# A minibinder against a Spirochaetales beta-lactamase

The surface this binder covers is a mostly helical patch near the end of the target chain, where aliphatic and aromatic side chains lie among charged and polar ones. The target is a beta-lactamase from Spirochaetales, possibly just one domain of it, and the binder is a helical protein of 69 residues. Nothing here has been tested at the bench: the structures and all effects on binding are a model's predictions.

Target sequence: MNAQKGFIKTAEQPIKGLSAEQKAKLNRKGNEFFNKKDIQAAERIFMTTGYSDGLTRIGDYYVLNNEKIKALKFYRLAHNKNKENMLLDEFAAIIRLFI

Starting binder: MKEEEKKLARKVIDEINAFIAYLEKLKKKANPEEKPKYERAIKFLREFIKEFSPEELVEIFEDFKKRIQ

Backbone model:
Amino acid sequence: MNAQKGFIKTAEQPIKGLSAEQKAKLNRKGNEFFNKKDIQAAERIFMTTGYSDGLTRIGDYYVLNNEKIKALKFYRLAHNKNKENMLLDEFAAIIRLFI
Amino acid sequence: MKEEEKKLARKVIDEINAFIAYLEKLKKKANPEEKPKYERAIKFLREFIKEFSPEELVEIFEDFKKRIQ
């Protein structure tokens, strides 16, 4: 009989965020998905938890797969200014050739 | 989204699309050695519009313009 513990759903939303323990559990599962190459599942988890290292790894994956604009998106979500700036500088160098 | 933000986002998207069209003209005239750099720039610009919301495009494009100088 776990109805009261597990089913705080439509009637109220007393928890708007995730606890540190909930984030840690999700991030471990996200790491498992990433290691299994289920990148989409990993990215959904890391976007939910805000796991900067996980989101950076997603960005690195997209760089390796030559999807650098997607990588930029995940570096921004990760708040990884170094890697964001590296990609923006690369893009600026490309565009400067034509100005 | 505010009306001013919508106007600015449309302007950014229009500028990117105009630049893509310009690069496509240059690519047509380019020798074979030069075509790949045009293709790379065009791909990059198209992916920008595809992957980011209008608000994100405005933010990123402002930062990007500073880097071009």

Each round makes a change to the parent, meaning the best binder so far, and is judged against it.

Round 1. Glu47→Gly, in the binder's second helix, is predicted to stabilize the complex. Glutamate rests against target Ile69, which glycine only grazes, and binder Phe52 gains a contact with target Arg76. Taking a charged group away from a nonpolar side chain may be what helps. The Gly47 design becomes the parent.

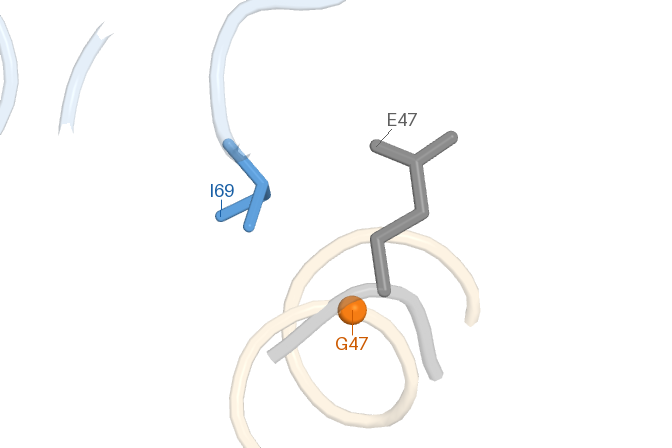
Glu47→Gly beside target Ile69, with the old side chain in gray, the new residue in orange and the target in blue. Here and below, any dashes link polar atoms that lie close in one sampled model; the description keeps to bonds found in a majority of the models.

Round 2. Arg67→Gln, in the third helix, is predicted to destabilize the complex severely. Arginine lies against target Asn85 and Leu88, hydrogen-bonds to Asn85, forms a salt bridge with Asp89 and makes a backbone hydrogen bond to Arg96. Glutamine keeps only the Leu88 contact and the backbone bond, and binder Ile68 parts from target Ile99. A shorter, neutral side chain probably cannot replace arginine's reach and charge, so Arg67 stays.

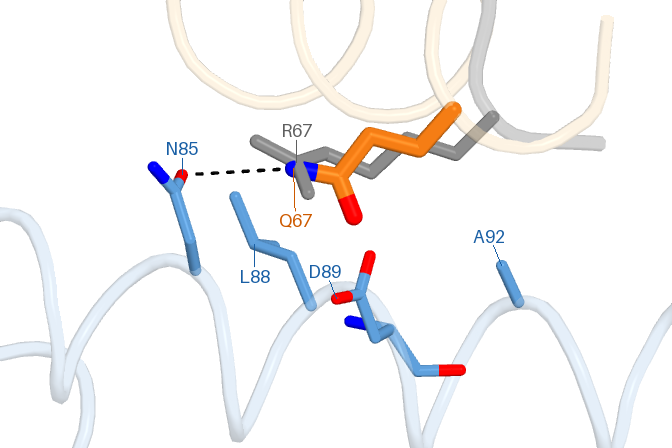
Arg67→Gln with target Asn85, Leu88, Asp89 and Ala92.

Round 3. With Phe48→Tyr, in the second helix, the prediction is a destabilized complex. The ring leaves target Leu72 and Phe91 for Ile69. Binder Arg67 also stops nestling against target Asn85, although a close approach of like charges, binder Asp63 and target Glu84, is relieved. The added hydroxyl is likely hard to accommodate among nonpolar neighbors, and the change is dropped.

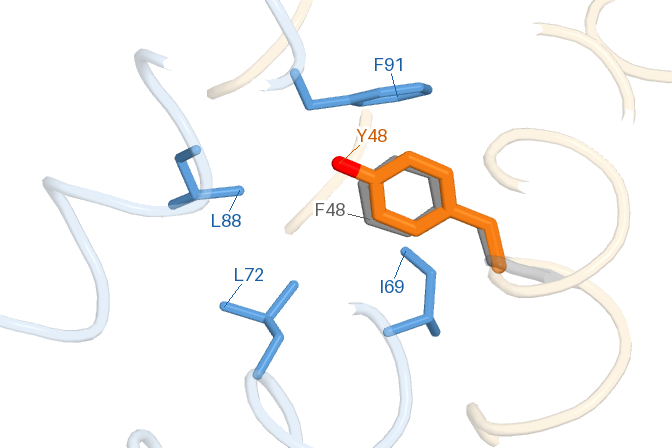
Phe48→Tyr among target Ile69, Leu72, Leu88 and Phe91.

Round 4. Leu23→Val, in the first helix, leaves predicted stability about the same. Both side chains lean on target Phe98, suggesting that a somewhat smaller hydrophobic group serves here too. The parent keeps Leu23.

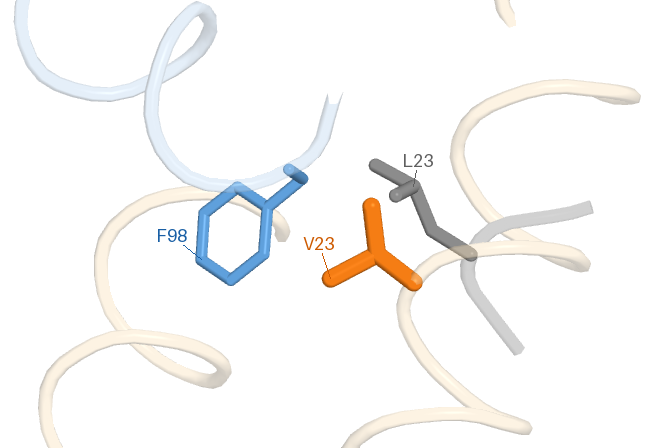
Leu23→Val next to target Phe98.

Round 5. Phe64→Gln, in the third helix, is expected to destabilize the complex. Phenylalanine covers target Phe91, Ala92 and Ile95, whereas glutamine touches Leu88 and hydrogen-bonds to Asn85. Binder Phe48 and Ile60 pick up target Leu88, but binder Arg67 loses that contact and its hydrogen bonds to target Asn85 and Arg96. The new polar bond seems a poor trade for uncovering a hydrophobic patch and disturbing a neighbor. Phe64 is retained.

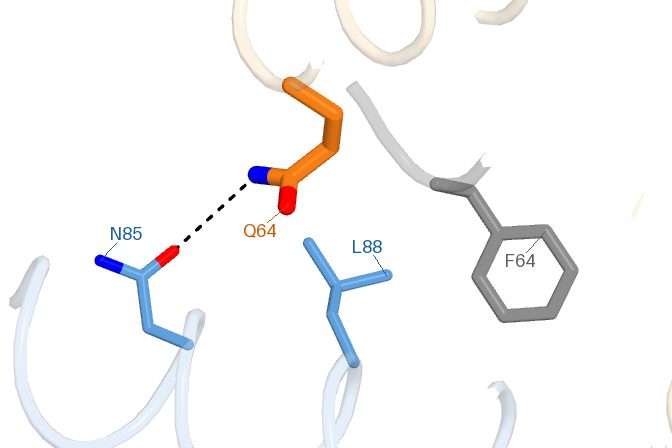
Phe64→Gln with target Asn85 and Leu88, the old binder superimposed on the new pose.

Round 6. The model predicts that Ala41→Val, in the second helix, destabilizes the complex. Either residue meets target Phe98, but with valine, binder Leu45 loses target Ile95 and binder Phe52 loses target Arg76. The extra bulk may prop the helix away from the surface. The parent is unchanged.

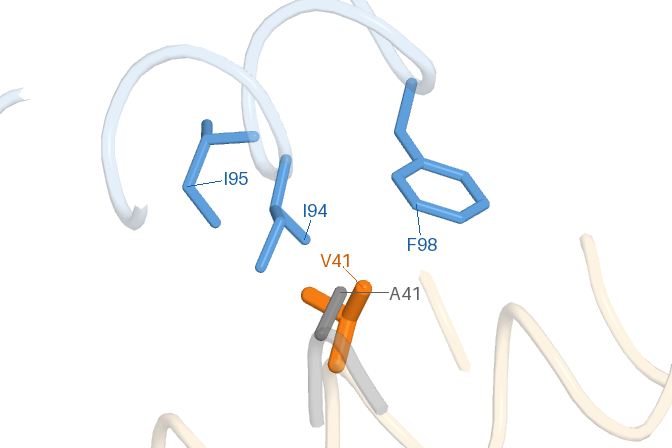
Ala41→Val near target Ile94, Ile95 and Phe98.

Round 7. Glu51→Val, late in the second helix, is predicted to stabilize the complex. Valine preserves glutamate's contacts with target Ile69 and Lys70, and adds both packing and a backbone hydrogen bond with Lys73. Binder Glu56 now forms a salt bridge with that lysine, and binder Ile60 reaches target Leu72 and Leu88. Lysine has a long hydrocarbon stem, so a compact nonpolar residue plausibly suits this spot despite the nearby charges. Val51 joins Gly47 in the parent.

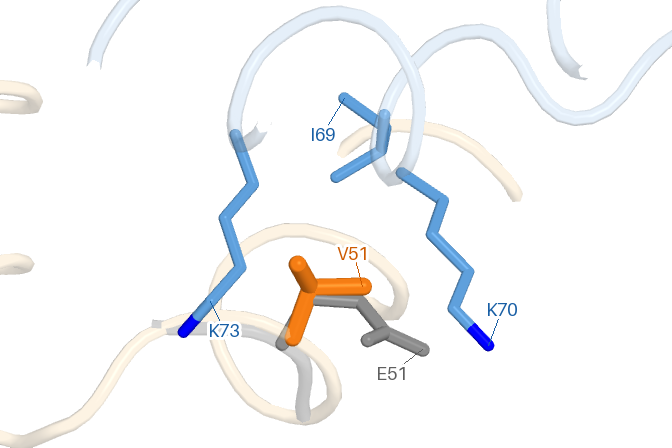
Glu51→Val with target Ile69, Lys70 and Lys73.

Round 8. Tyr22→Phe, in the first helix, is predicted to be roughly neutral. Each ring only brushes target Phe98, so the hydroxyl appears to matter little to the interface. Tyr22 remains.

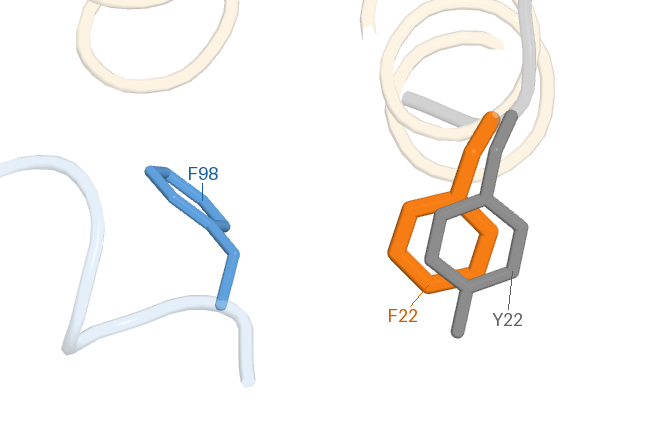
Tyr22→Phe and target Phe98.

Round 9. A destabilized complex is predicted for Ala41→Leu. Leucine, like alanine, contacts target Phe98, but binder Phe19, Leu23 and Arg40 come away from target Ile95, Phe98 and Ile94, respectively. Valine and leucine both cost contacts elsewhere, which suggests that alanine's small size lets the surrounding side chains settle onto the target. Ala41 is kept.

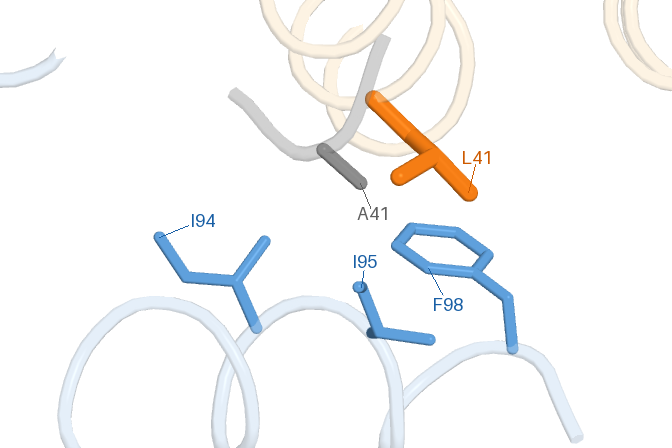
Ala41→Leu near target Ile94, Ile95 and Phe98.

Round 10. Phe52→Leu, in the loop after the second helix, is computed to destabilize the complex. The ring spans target Ile69, Leu72, Lys73 and Arg76, while leucine reaches only Ile69. Binder Phe48 also loses target Leu72, and binder Val51 gives up its packing and backbone bond with target Lys73, though binder Glu56 now lies against that lysine. A broad aromatic face probably holds this end of the interface together. The change is discarded.

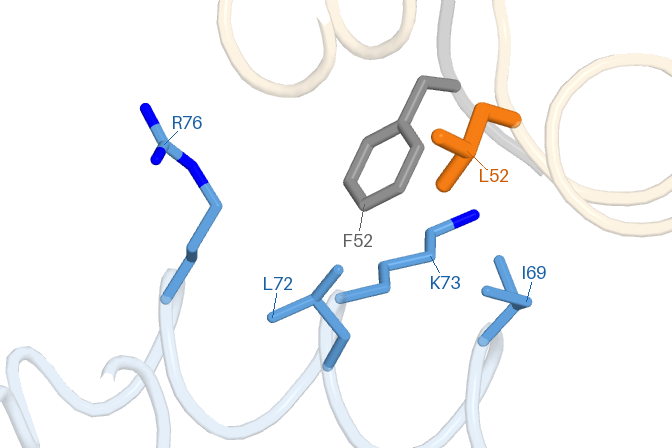
Phe52→Leu with target Ile69, Leu72, Lys73 and Arg76.

Round 11. Val51→Asp is predicted to destabilize the complex. Aspartate still touches target Ile69 and Lys70 but lacks valine's packing and backbone hydrogen bond with Lys73. Neither acid tried here forms a salt bridge with the lysines, so nonpolar fit seems to count for more than opposite charge. Val51 stays in the parent.

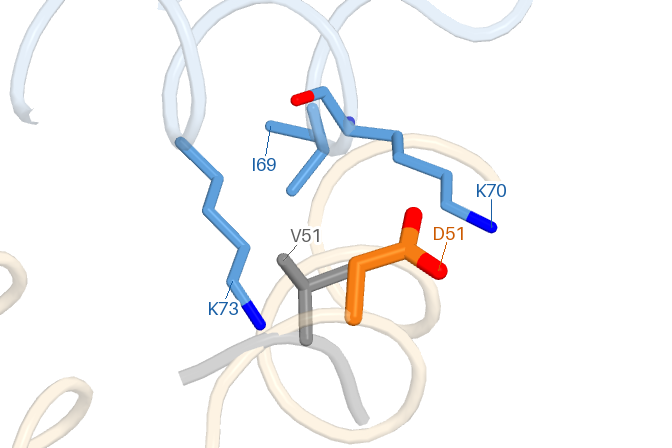
Val51→Asp with target Ile69, Lys70 and Lys73.

Round 12. For Phe44→Ile, in the second helix, the model predicts a stabilized complex. Both residues sit against target Phe91 and Ile94, so the contacts do not explain the gain. Ile44 is carried forward with Gly47 and Val51.

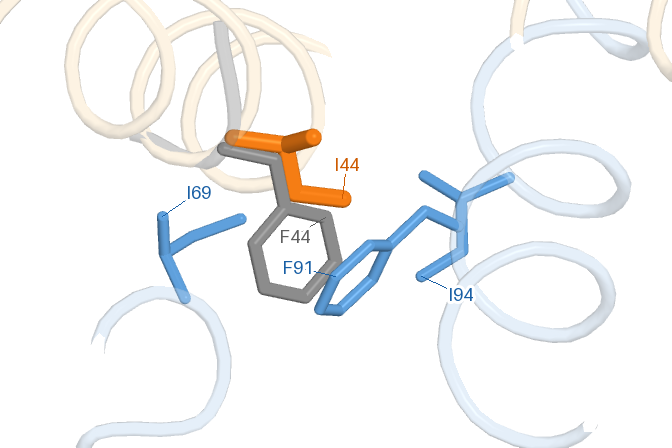
Phe44→Ile among target Ile69, Phe91 and Ile94.

Round 13. Asn31→Gly, in the loop between the first two helices, makes no appreciable difference to predicted stability. Neither residue has a lasting contact with the target. Binder Phe19 loses target Ile99 and binder Lys37 loses target Phe98, apparently at little cost. The parent keeps Asn31.

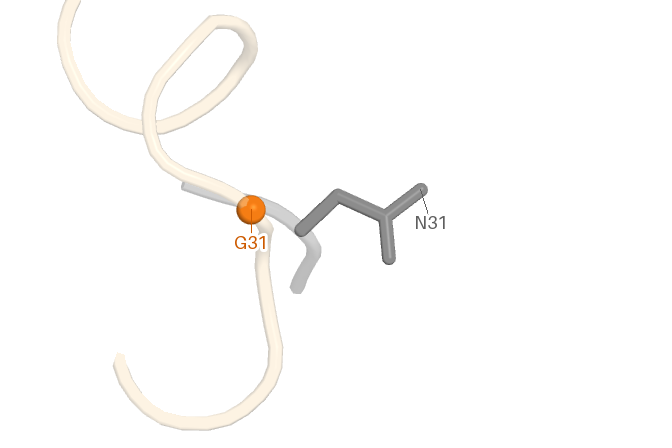
Asn31→Gly, with no target residue near enough to draw.

Round 14. Lys37→Leu, in the second helix, is expected to leave the complex about as stable as before. Leucine maintains lysine's contact with target Phe98 and extends to Leu97. An added hydrophobic contact therefore need not bring a predicted gain, and the change is not adopted.

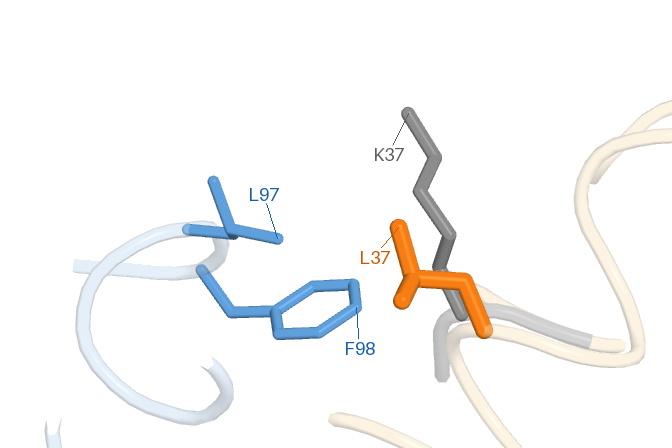
Lys37→Leu beside target Leu97 and Phe98.

Round 15. Predicted stability holds steady with Tyr22→Lys. Tyrosine skims target Phe98, lysine finds no consistent partner, and binder Phe19 slips off target Ile99. Since both phenylalanine and lysine are tolerated, this position is probably peripheral. Tyr22 is retained.

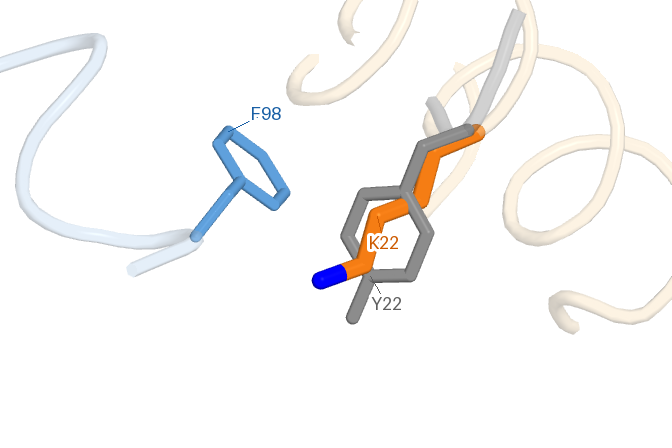
Tyr22→Lys and target Phe98.

Round 16. Lys37→Glu is predicted neither to stabilize nor to destabilize the complex noticeably. Lysine's contact with target Phe98 dwindles to a glancing one, and binder Phe48 loses target Phe91. Positive, nonpolar and negative residues all fare alike here, suggesting that the position contributes little. The parent stands.

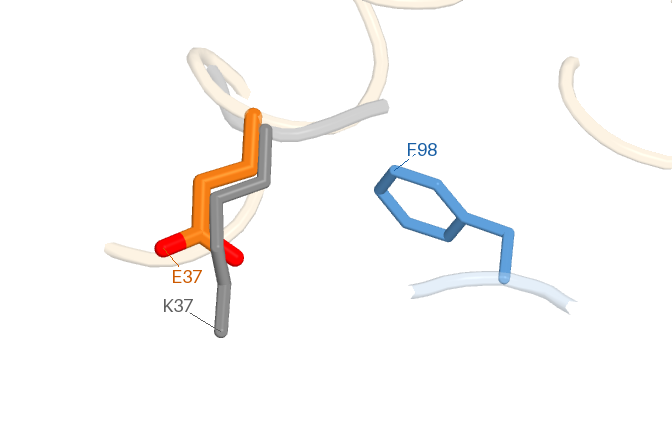
Lys37→Glu beside target Phe98.

The best design overall is the one from round 12, carrying Phe44→Ile/Glu47→Gly/Glu51→Val. Together these changes are predicted to stabilize the complex greatly relative to the start, and the interface is modelled with confidence.

Final binder: MKEEEKKLARKVIDEINAFIAYLEKLKKKANPEEKPKYERAIKILRGFIKVFSPEELVEIFEDFKKRIQ

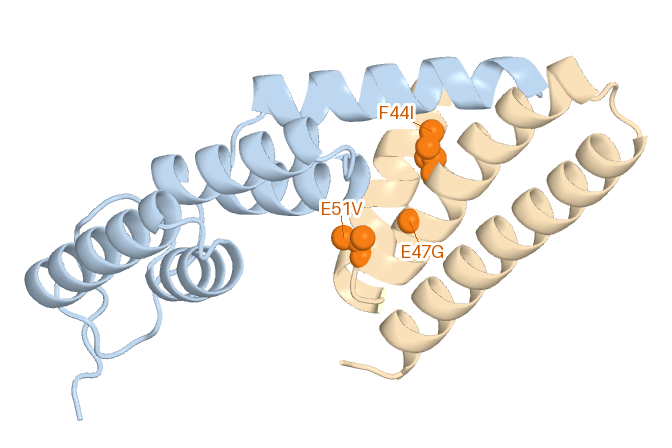
The whole final complex, with the target in pale blue, the binder in pale orange and the side chains that differ from the start as orange spheres.

Against this target, the predictions favor a closely fitted hydrophobic face with specific charge pairs beside it. Phenylalanine is preferred at binder position 48, against target Ile69, Leu72 and Phe91; at 52, against target Leu72, Lys73 and Arg76; and at 64, against target Leu88, Phe91, Ala92 and Ile95. Binder Arg67, which engages target Asn85 and Asp89, is the costliest to replace of the residues tried. Salt bridges from binder Glu56 and Glu59 to target Lys73 and Arg76 are also present, though no round tests them directly.

Along the binder's second helix, the predictions favor modest side chains: alanine at 41 facing target Phe98, isoleucine over phenylalanine at 44, glycine over glutamate at 47 and valine at 51. Binder positions 22, 23, 31 and 37 are indifferent to the changes tried. The predictions argue against extra bulk at 41, a ring hydroxyl at 48, an acid at 51, trading the ring at 52 or 64 for a smaller or polar group, and giving up the long, positive side chain at 67.